Antibody substitutions against a bacterial DUF2283 domain-containing protein

A tyrosine, set on a strand among small hydrophobic and acidic side chains, was the most distinctive residue of the site on this bacterial DUF2283 domain-containing protein. The binder was an antibody Fv. Every structure and binding effect described here was computed, not measured.

Target sequence: MKIQYDVEVDALYIEFRPLESGTAENKDLSEDVIANYGPDGKLAGLEILNASVVLGEKLHKVIVEVTPVQHTVQTA

Starting design: VH: EVQLVESGGGLVKPGGSLRLSCAASGYTVSNYFPHWVRQAPGKGLEWIGYIYAKRGITHYNEKFKTRFTISVDKAKNSAYLQMNSLRAEDTAVYYCTRFTPFQKPFKYWGQGTLVTVSS VL: DIQMTQSPSSLSASVGDRVTITCRASEDISDNLAWYQQKPGKVPKLLIYDADKLHTGVPSRFSGTGSGTDYTLTISSLQPEDVATYFCQQYYSPPYTFGQGTKLEIK

This is the structural model for those sequences.
């Protein structure tokens, strides 16, 4: 997953996967969000506009919190 | 469906003015970068400029900067090219096109509108 | 401004031939290069973007290569419907200049 930020435009791109061939189709999800779909119809990325306003502070830190799967392990 | 339709071309005398329109459907113009490109008869493609209305950013080919102005009307979902002090060499088909902040090739083109500048 | 120089200005080839068209930028454009096809009386159509990526629906006989300042459009086996003028364009920095075009004809 790649994240790009364009300072001049104040836009952030989140690339979930690169396209090997074909061209993304752009779809407005909201006033400040453009979704990019690949030729297979699956989400390839998101362009977030007015990113400093929409996301708040400067985008120099990303936190990923993984919610643990709870299950009981039997011990012999 | 994404569509771009140029209009407003016609015959104008040298020194005159003309405003071209680019009506967009299938997307919100203010989230995108409207561009204008022209092609004189039998000649190549010439980039004019773009506007990004959301941030108030414009860039123009220096050749046109003093005479041409690009604008957006959000309510009409349209971009415009205001052309002033027209000259014979401005005779061309004018196309609108667009890209997003991160998707830059000109994938969608309108049909073009012809501007003829002649005495 | 970044100047884009195409070579050759015109080209005549036979059906089935391999055709190459080159585009040279006056400075490094970091693969920010598109190729367009314009058939007589038609609007331009995107073929290749980011130097080597094929636009959706474009036949696989078209390909792009290159980097830095030197880029090439290749048609692996020329077809009659490929008669057109081909343009390169850089979108590295404004003004987003086009090459002067290469007119391709069938012998």
């Amino acid at each position: 997953m790649k994240i790009q930020y364009d300072v001049e435009v104040d836009a952030l791109y989140i690339e979930f996967r690169p396209l090997e061939s074909g061209t993304a189709e752009n779809k407005d999800l909201s006033e400040d969000v453009i979704a990019n779909y690949g030729p297979d119809g699956k989400l390839a990325g998101l362009e977030i506009l007015n990113a400093s306003v929409v996301l708040g502070e400067k985008l120099h830190k990303v936190i990923v919190e993984v919610t643990p799967v709870q299950h009981t392990v039997q011990t012999a | 469906e994404v569509q771009l339709v140029e209009s407003g071309g016609g015959l104008v005398k040298p020194g005159g003015s003309l405003r071209l329109s680019c009506a967009a459907s299938g997307y919100t113009v203010s989230n995108y970068f409207p561009h204008w490109v022209r092609q004189a008869p039998g000649k190549g493609l010439e980039w004019i400029g773009y506007i990004y209305a959301k941030r108030g950013i414009t860039h123009y080919n220096e050749k046109f900067k003093t005479r041409f102005t690009i604008s957006v009307d959000k309510a009409k979902n349209s971009a415009y090219l205001q052309m002033n002090s027209l000259r014979a060499e401005d005779t061309a088909v004018y196309y609108c096109t667009r890209f997003t902040p991160f998707q830059k090739p000109f994938k969608y083109w309108g049909q073009g509108t012809l501007v003829t500048v002649s005495s | 401004d970044i100047q884009m120089t195409q070579s050759p200005s015109s080209l005549s080839a036979s059906v089935g031939d391999r055709v190459t068209i080159t585009c040279r930028a006056s400075e490094d454009i970091s693969d920010n290069l598109a190729w367009y096809q314009q058939k007589p009386g038609k609007v331009p159509k995107l073929l290749i973007y980011d130097a080597d990526k094929l636009h959706t629906g474009v036949p696989s006989r078209f390909s792009g290569t290159g980097s830095g300042t030197d880029y090439t459009l290749t048609i692996s086996s020329l077809q009659p419907e490929d008669v057109a003028t081909y343009f390169c364009q850089q979108y590295y920095s404004p003004p987003y200049t086009f090459g002067q075009g290469t007119k391709l004809e069938i012998k």

Numbering runs sequentially along each chain. Antibody residues are marked heavy or light, and all others belong to the target. At the start, heavy CDR-H3 lay against the strands around Tyr13 and Glu47, CDR-H1 met Asp28, CDR-H2 covered Val9, and the light chain met Gly22 and Thr23. Each design was made from, and compared with, the best so far, called the working design.

Heavy Asn31 to Val, in CDR-H1, drew a predicted call of better. The asparagine had hydrogen-bonded to the Glu31 backbone and rested on Leu49. Valine gave up that bond but packed against Asp28, Glu31, Ile34 and Leu49, suggesting that this partly hydrophobic patch preferred a nonpolar side chain. This became the working design.

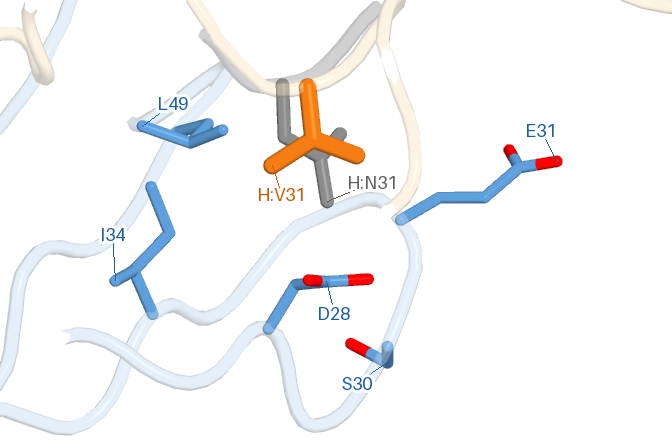
Heavy Asn31 to Val, with the old side chain gray, the new one orange, and target Asp28, Ser30, Glu31, Ile34 and Leu49 blue. These views use one predicted model apiece and draw its polar contacts as dashes; the text goes by what most predictions agree on, which may be fewer bonds.

Heavy Arg55 to Asn and heavy Gln103 to Asn were assessed together, and the predicted verdict was a large loss. In CDR-H2, the arginine had lain against Val9 and formed a salt bridge with Asp10, while the CDR-H3 glutamine only grazed the area around Tyr13. The variant could not be placed reliably. Losing the charge pair was a plausible cause, but neither substitution was tested alone.

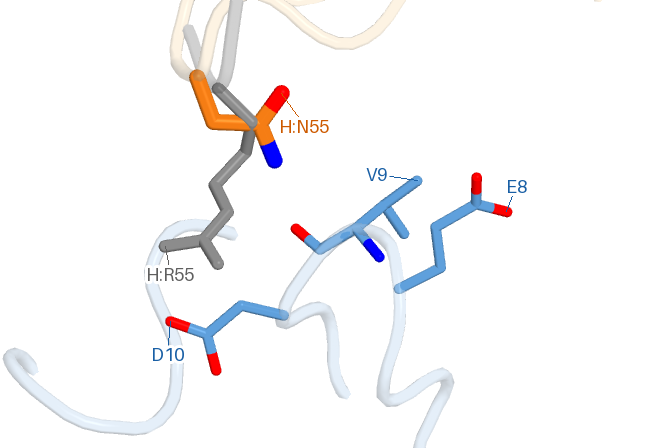
Heavy Arg55 to Asn, laid onto the earlier pose, near target Glu8, Val9 and Asp10.

Against the working design, heavy Tyr52 to Leu with light Thr56 to Phe lost on predicted affinity. Leucine kept the tyrosine's contact with Val9, but heavy Arg55 slipped off Val9 and heavy Ile57 off Glu8. In CDR-L2, phenylalanine could not replace the threonine's hydrogen bond to the Thr23 backbone and only brushed the target. Either change could have been responsible.

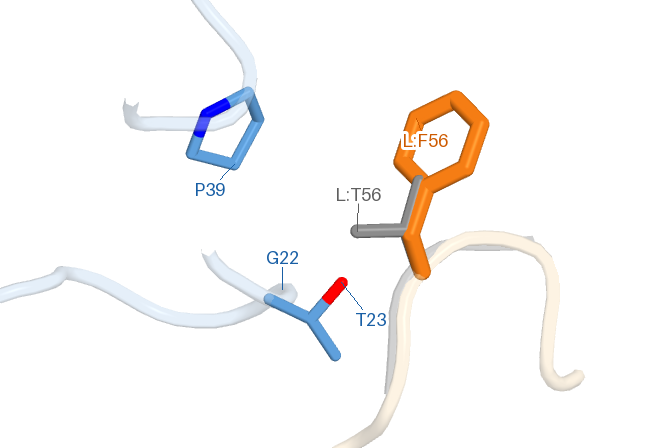
Light Thr56 to Phe, near target Gly22, Thr23 and Pro39.

Heavy Pro105 to Tyr appeared to improve modelled binding. The CDR-H3 proline had made no lasting contact, and tyrosine only just reached Thr23, but neighboring heavy Lys104 gained a salt bridge to Asp6. Removing the proline's backbone constraint may have let the loop settle differently. The substitution was carried forward.

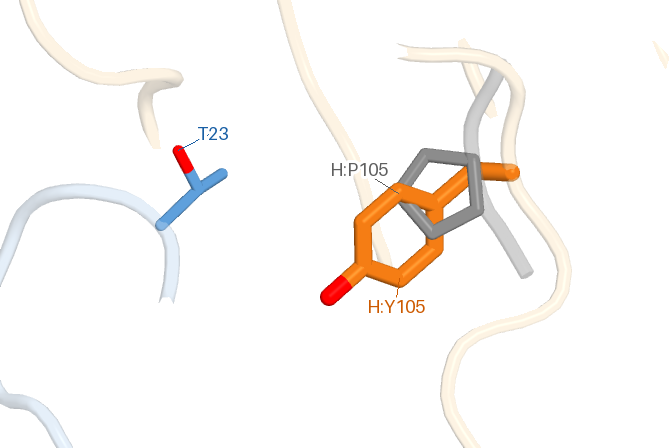
Heavy Pro105 to Tyr, near target Thr23.

For heavy Thr100 to Lys with heavy Gln103 to Tyr, the predicted call was far worse. The threonine had fitted against Asn26 and Ile34 and hydrogen-bonded to Glu47, and the glutamine had by then bonded to Asn26. No dependable pose emerged. Two larger side chains may have crowded the center of the interface, even with Glu47 available to attract a lysine.

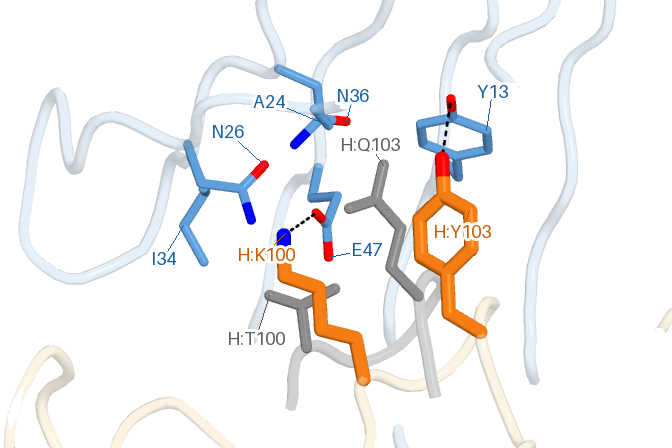
Heavy Thr100 to Lys and Gln103 to Tyr, near target Tyr13, Ala24, Asn26, Ile34, Asn36 and Glu47.

Heavy Arg98 to Gly was paired with heavy Pro101 to Asn, and the computed verdict was a severe loss. The arginine had scarcely reached Asn26, whereas the proline had sat on Ala11 and Leu49. The modelled complex became uncertain. Together the substitutions probably loosened CDR-H3 while presenting a polar amide to a hydrophobic surface.

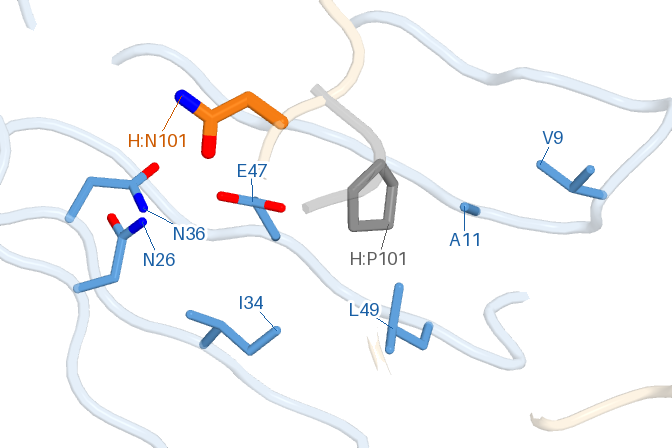
Heavy Pro101 to Asn, near target Val9, Ala11, Asn26, Ile34, Asn36, Glu47 and Leu49.

Heavy Pro101 to Val, made alone, fell behind the working design on predicted affinity. Valine kept Ala11, reached Asp6 and Val9, and made a backbone hydrogen bond to Glu47. It left Leu49, however, and heavy Lys107 lost its bond to Asn26. The new contacts did not compensate, perhaps because the proline ring also shaped the loop.

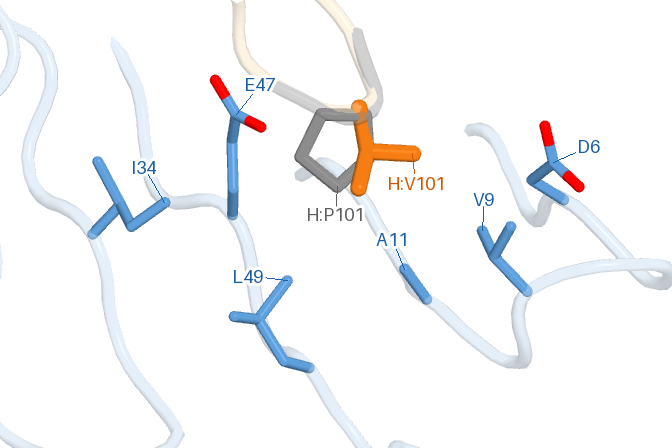
Heavy Pro101 to Val, near target Asp6, Val9, Ala11, Ile34, Glu47 and Leu49.

Heavy Tyr52 to Phe appeared to have little effect on modelled binding. The ring stayed on Val9 and picked up Leu49 as heavy Val31 lost it. The hydroxyl therefore seemed dispensable, but the working design kept its tyrosine.

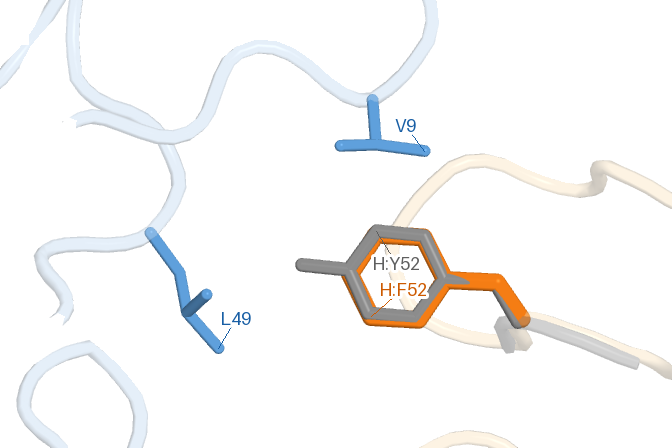
Heavy Tyr52 to Phe, near target Val9 and Leu49.

Heavy Phe33 to Glu with heavy Arg98 to Tyr received a predicted call of much worse. The CDR-H1 phenylalanine had packed on Val9, which glutamate hardly reached, and tyrosine lost the arginine's faint contact with Asn26. Packing also lapsed between heavy Val31 and Leu49, heavy Pro101 and Ala11, and heavy Phe102 and Gln4. A carboxylate seemed ill suited to a valine flanked by acids, though its share of the loss was unknown.

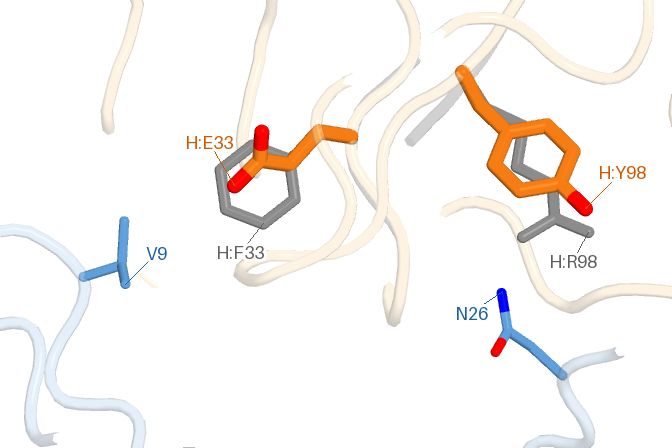
Heavy Phe33 to Glu and Arg98 to Tyr, near target Val9 and Asn26.

On heavy Tyr27 to Lys, the predicted verdict was a large loss. This CDR-H1 tyrosine had only skimmed Asp28, and lysine made no steady contact. Yet heavy Thr28 lost both its backbone and side-chain hydrogen bonds to Asp28, and heavy Val31 stopped packing there. The ring probably held the loop in position for its neighbors.

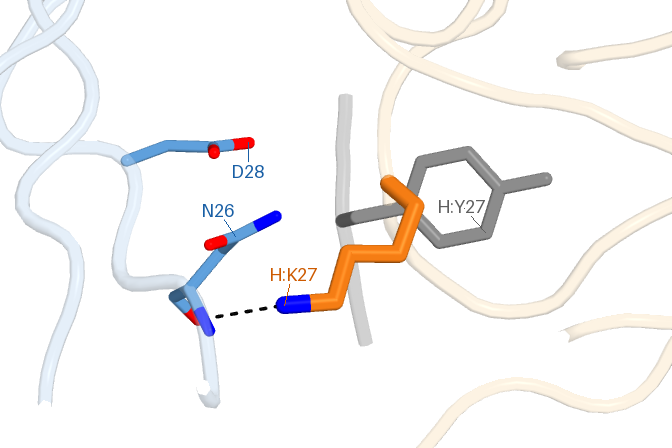
Heavy Tyr27 to Lys, near target Asn26 and Asp28.

Against the working design, light Tyr49 to Asn roughly tied on predicted affinity. The framework tyrosine had covered Gly22 and Thr23 and bonded to the Gly22 backbone, none of which asparagine retained. Heavy Lys107 traded its Thr23 and Asn26 contacts for a salt bridge to Glu25, possibly offsetting the loss. The substitution was not kept.

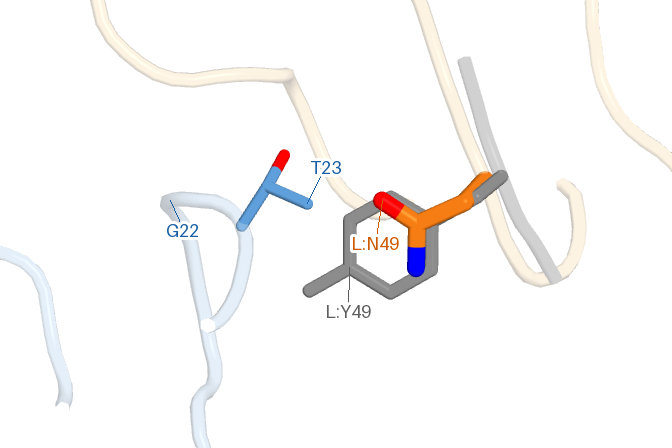
Light Tyr49 to Asn, near target Gly22 and Thr23.

Heavy Ile57 to Tyr appeared to impair modelled binding. Both side chains packed on Glu8 and Val9, but with tyrosine present, heavy Tyr52 and Arg55 lost Val9 and heavy Val31 lost Leu49. New contacts from heavy Arg55 to Asn50 and heavy Pro101 to Val9 did not make up for this. The larger ring may have crowded its CDR-H2 neighbors.

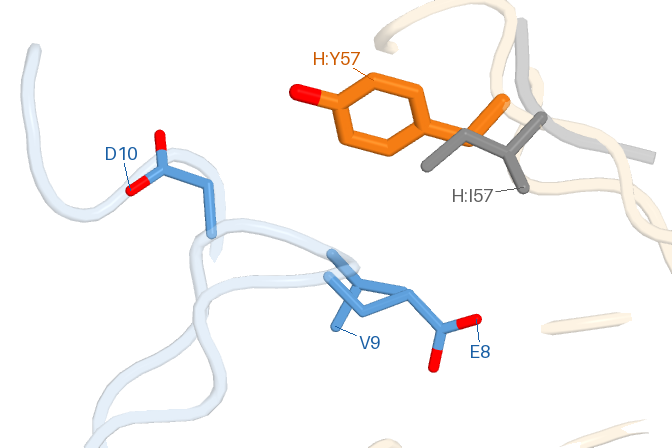
Heavy Ile57 to Tyr, near target Glu8, Val9 and Asp10.

For heavy Tyr27 to Pro, the computed call was far worse. Proline lost the tyrosine's slight touch on Asp28, and heavy Thr28 and Val31 lost the same contacts as with lysine. Two unlike replacements causing the same disruption strengthened the inference that the tyrosine supported CDR-H1.

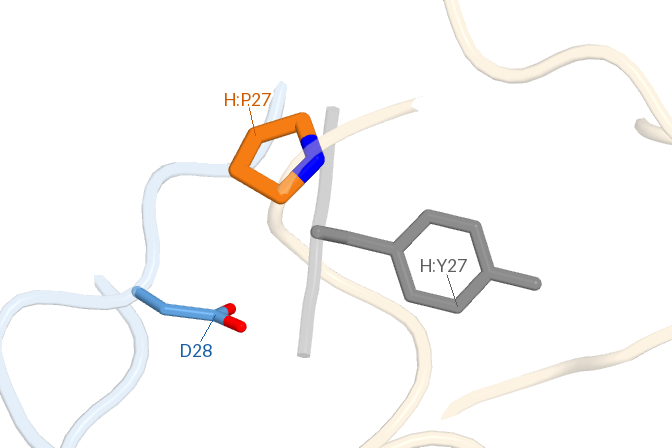
Heavy Tyr27 to Pro, near target Asp28.

Heavy Gln103 to Tyr was assessed with heavy Tyr108 to Arg, and the predicted verdict was a gain. Where glutamine had bonded to Asn26, tyrosine hydrogen-bonded to Tyr13 and packed against Tyr13, Ala24, Asn26, Asn36 and Glu47. Arginine gave up the old tyrosine's bond to Glu25 and found no steady partner. The broader packing was the likelier source of the gain, though it was not isolated. The result also cast suspicion on heavy Lys100 in the earlier pairing with heavy Tyr103. Both substitutions entered the working design.

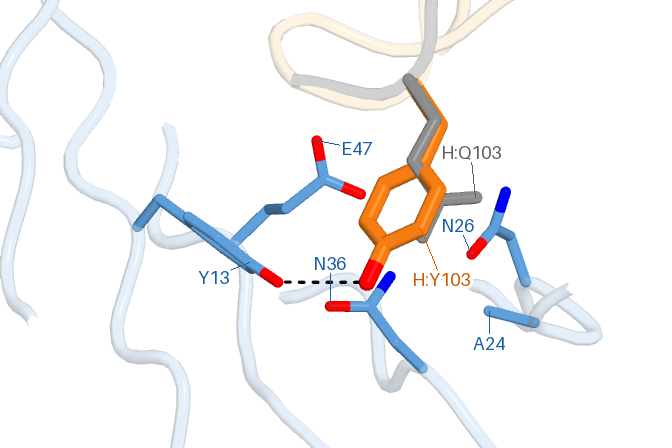
Heavy Gln103 to Tyr, near target Tyr13, Ala24, Asn26, Asn36 and Glu47.

Against the working design, heavy Tyr32 to Arg with heavy Tyr52 to Asn lost badly on predicted affinity. The first tyrosine had packed on Asp28 and bonded to its backbone and side chain, and the second had covered Val9. No convincing pose remained. Arginine's charge might have suited Asp28, but the pair removed rings from two loops at once, and their effects could not be separated.

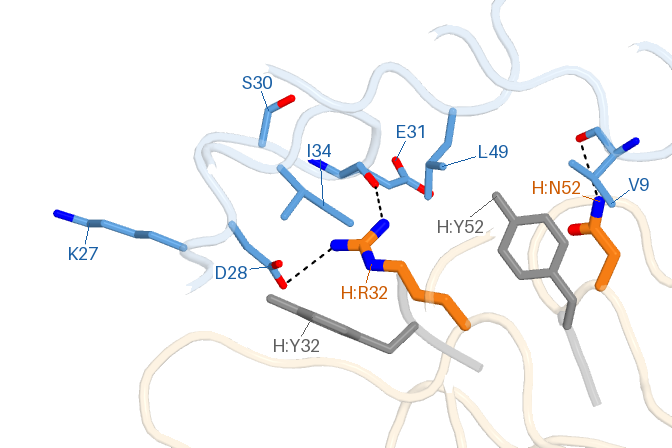
Heavy Tyr32 to Arg and Tyr52 to Asn, near target Val9, Lys27, Asp28, Ser30, Glu31, Ile34 and Leu49.

Heavy Phe102 to Leu appeared to impair modelled binding severely. Phenylalanine had spanned Gln4, Asp6, Ala11, Leu12, Tyr13 and Glu47. Leucine kept the backbone bond to Glu47 but packed only on Tyr13 and Glu47. Heavy Tyr103 also lost its packing on those residues, and heavy Lys104 its salt bridge to Asp6. Hydrophobicity alone seemed insufficient without a broad, flat ring.

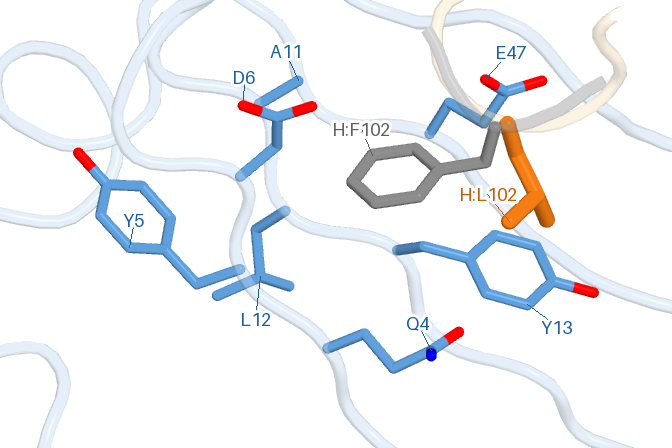
Heavy Phe102 to Leu, near target Gln4, Tyr5, Asp6, Ala11, Leu12, Tyr13 and Glu47.

Heavy Phe102 to Asn with heavy Lys104 to Leu drew a predicted call of far worse. The pair removed both the ring lying across the strands and the charge that met Asp6, and the variant had no reliable placement. Given the leucine result at heavy position 102, losing the ring may have been enough.

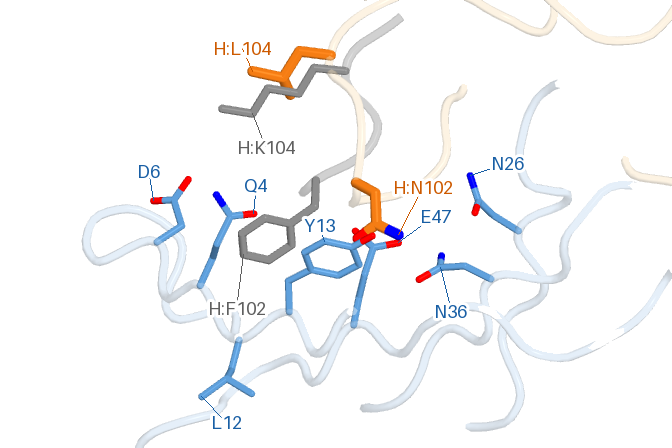
Heavy Phe102 to Asn and Lys104 to Leu, laid onto the earlier pose, near target Gln4, Asp6, Leu12, Tyr13, Asn26, Asn36 and Glu47.

On heavy Phe99 to Ser with light His55 to Gln, the computed verdict was a gain. Neither residue at heavy position 99 made steady target contact. In CDR-L2, glutamine exchanged the histidine's packing and bond on Thr23 for a bond to its backbone. Heavy Tyr32 regained Ile34, heavy Arg98 bonded to the Asn26 backbone and heavy Tyr105 to Thr23, while light Thr56 lost its Thr23 bonds and heavy Lys104 its salt bridge. These trades did not clearly explain the gain. Both substitutions were kept.

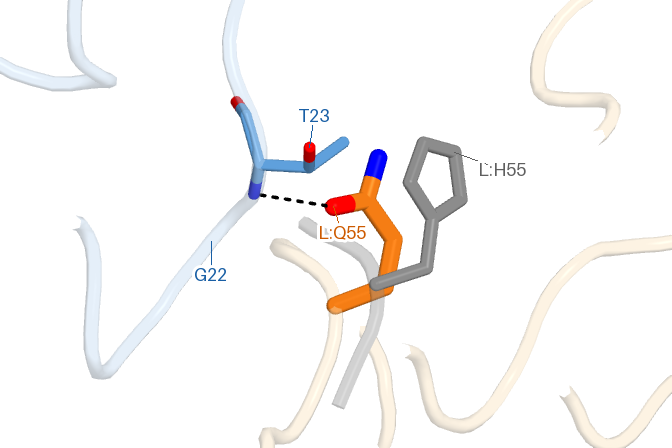
Light His55 to Gln, near target Gly22 and Thr23.

That design was the best overall, with a confidently modelled interface and far better predicted binding than the start. It carried heavy Val31, Ser99, Tyr103, Tyr105 and Arg108, and light Gln55.

Final design: VH: EVQLVESGGGLVKPGGSLRLSCAASGYTVSVYFPHWVRQAPGKGLEWIGYIYAKRGITHYNEKFKTRFTISVDKAKNSAYLQMNSLRAEDTAVYYCTRSTPFYKYFKRWGQGTLVTVSS VL: DIQMTQSPSSLSASVGDRVTITCRASEDISDNLAWYQQKPGKVPKLLIYDADKLQTGVPSRFSGTGSGTDYTLTISSLQPEDVATYFCQQYYSPPYTFGQGTKLEIK

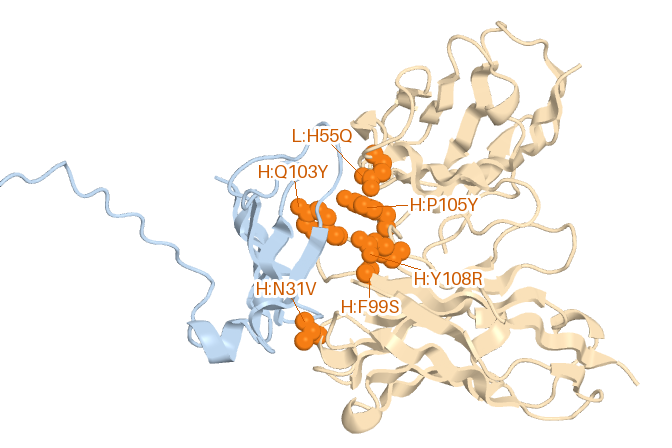
The final complex, with the target pale blue, the binder pale orange, and side chains that differ from the start as orange spheres.

For this target, the predictions favored a CDR-H3 that laid a phenylalanine at heavy 102 across the strands around Ala11 and Tyr13, with proline at heavy 101. Paired substitutions also pointed to a small polar residue at heavy 100 and tyrosine at heavy 103, and tyrosine beat proline at heavy 105. The Ile34 and Leu49 patch favored a compact nonpolar residue at heavy 31. Val9 seemed best covered by rings at heavy 33 and 52, with isoleucine at heavy 57. Asp28 was held by hydrogen bonds from heavy Thr28 and Tyr32, apparently supported by heavy Tyr27.

Around this core, the final model paired heavy Arg55 with Asp10, heavy Lys54 with Asp32, heavy Lys107 and Arg108 with Glu25, and light Lys53 with Glu20, though none of these salt bridges was tested in isolation. The light chain's contact with Gly22 and Thr23 tolerated some change. The predictions argued most clearly against shrinking heavy Phe102, replacing heavy Pro101, adding bulk at heavy 57, and treating heavy Tyr27 as expendable because it hardly touched the target.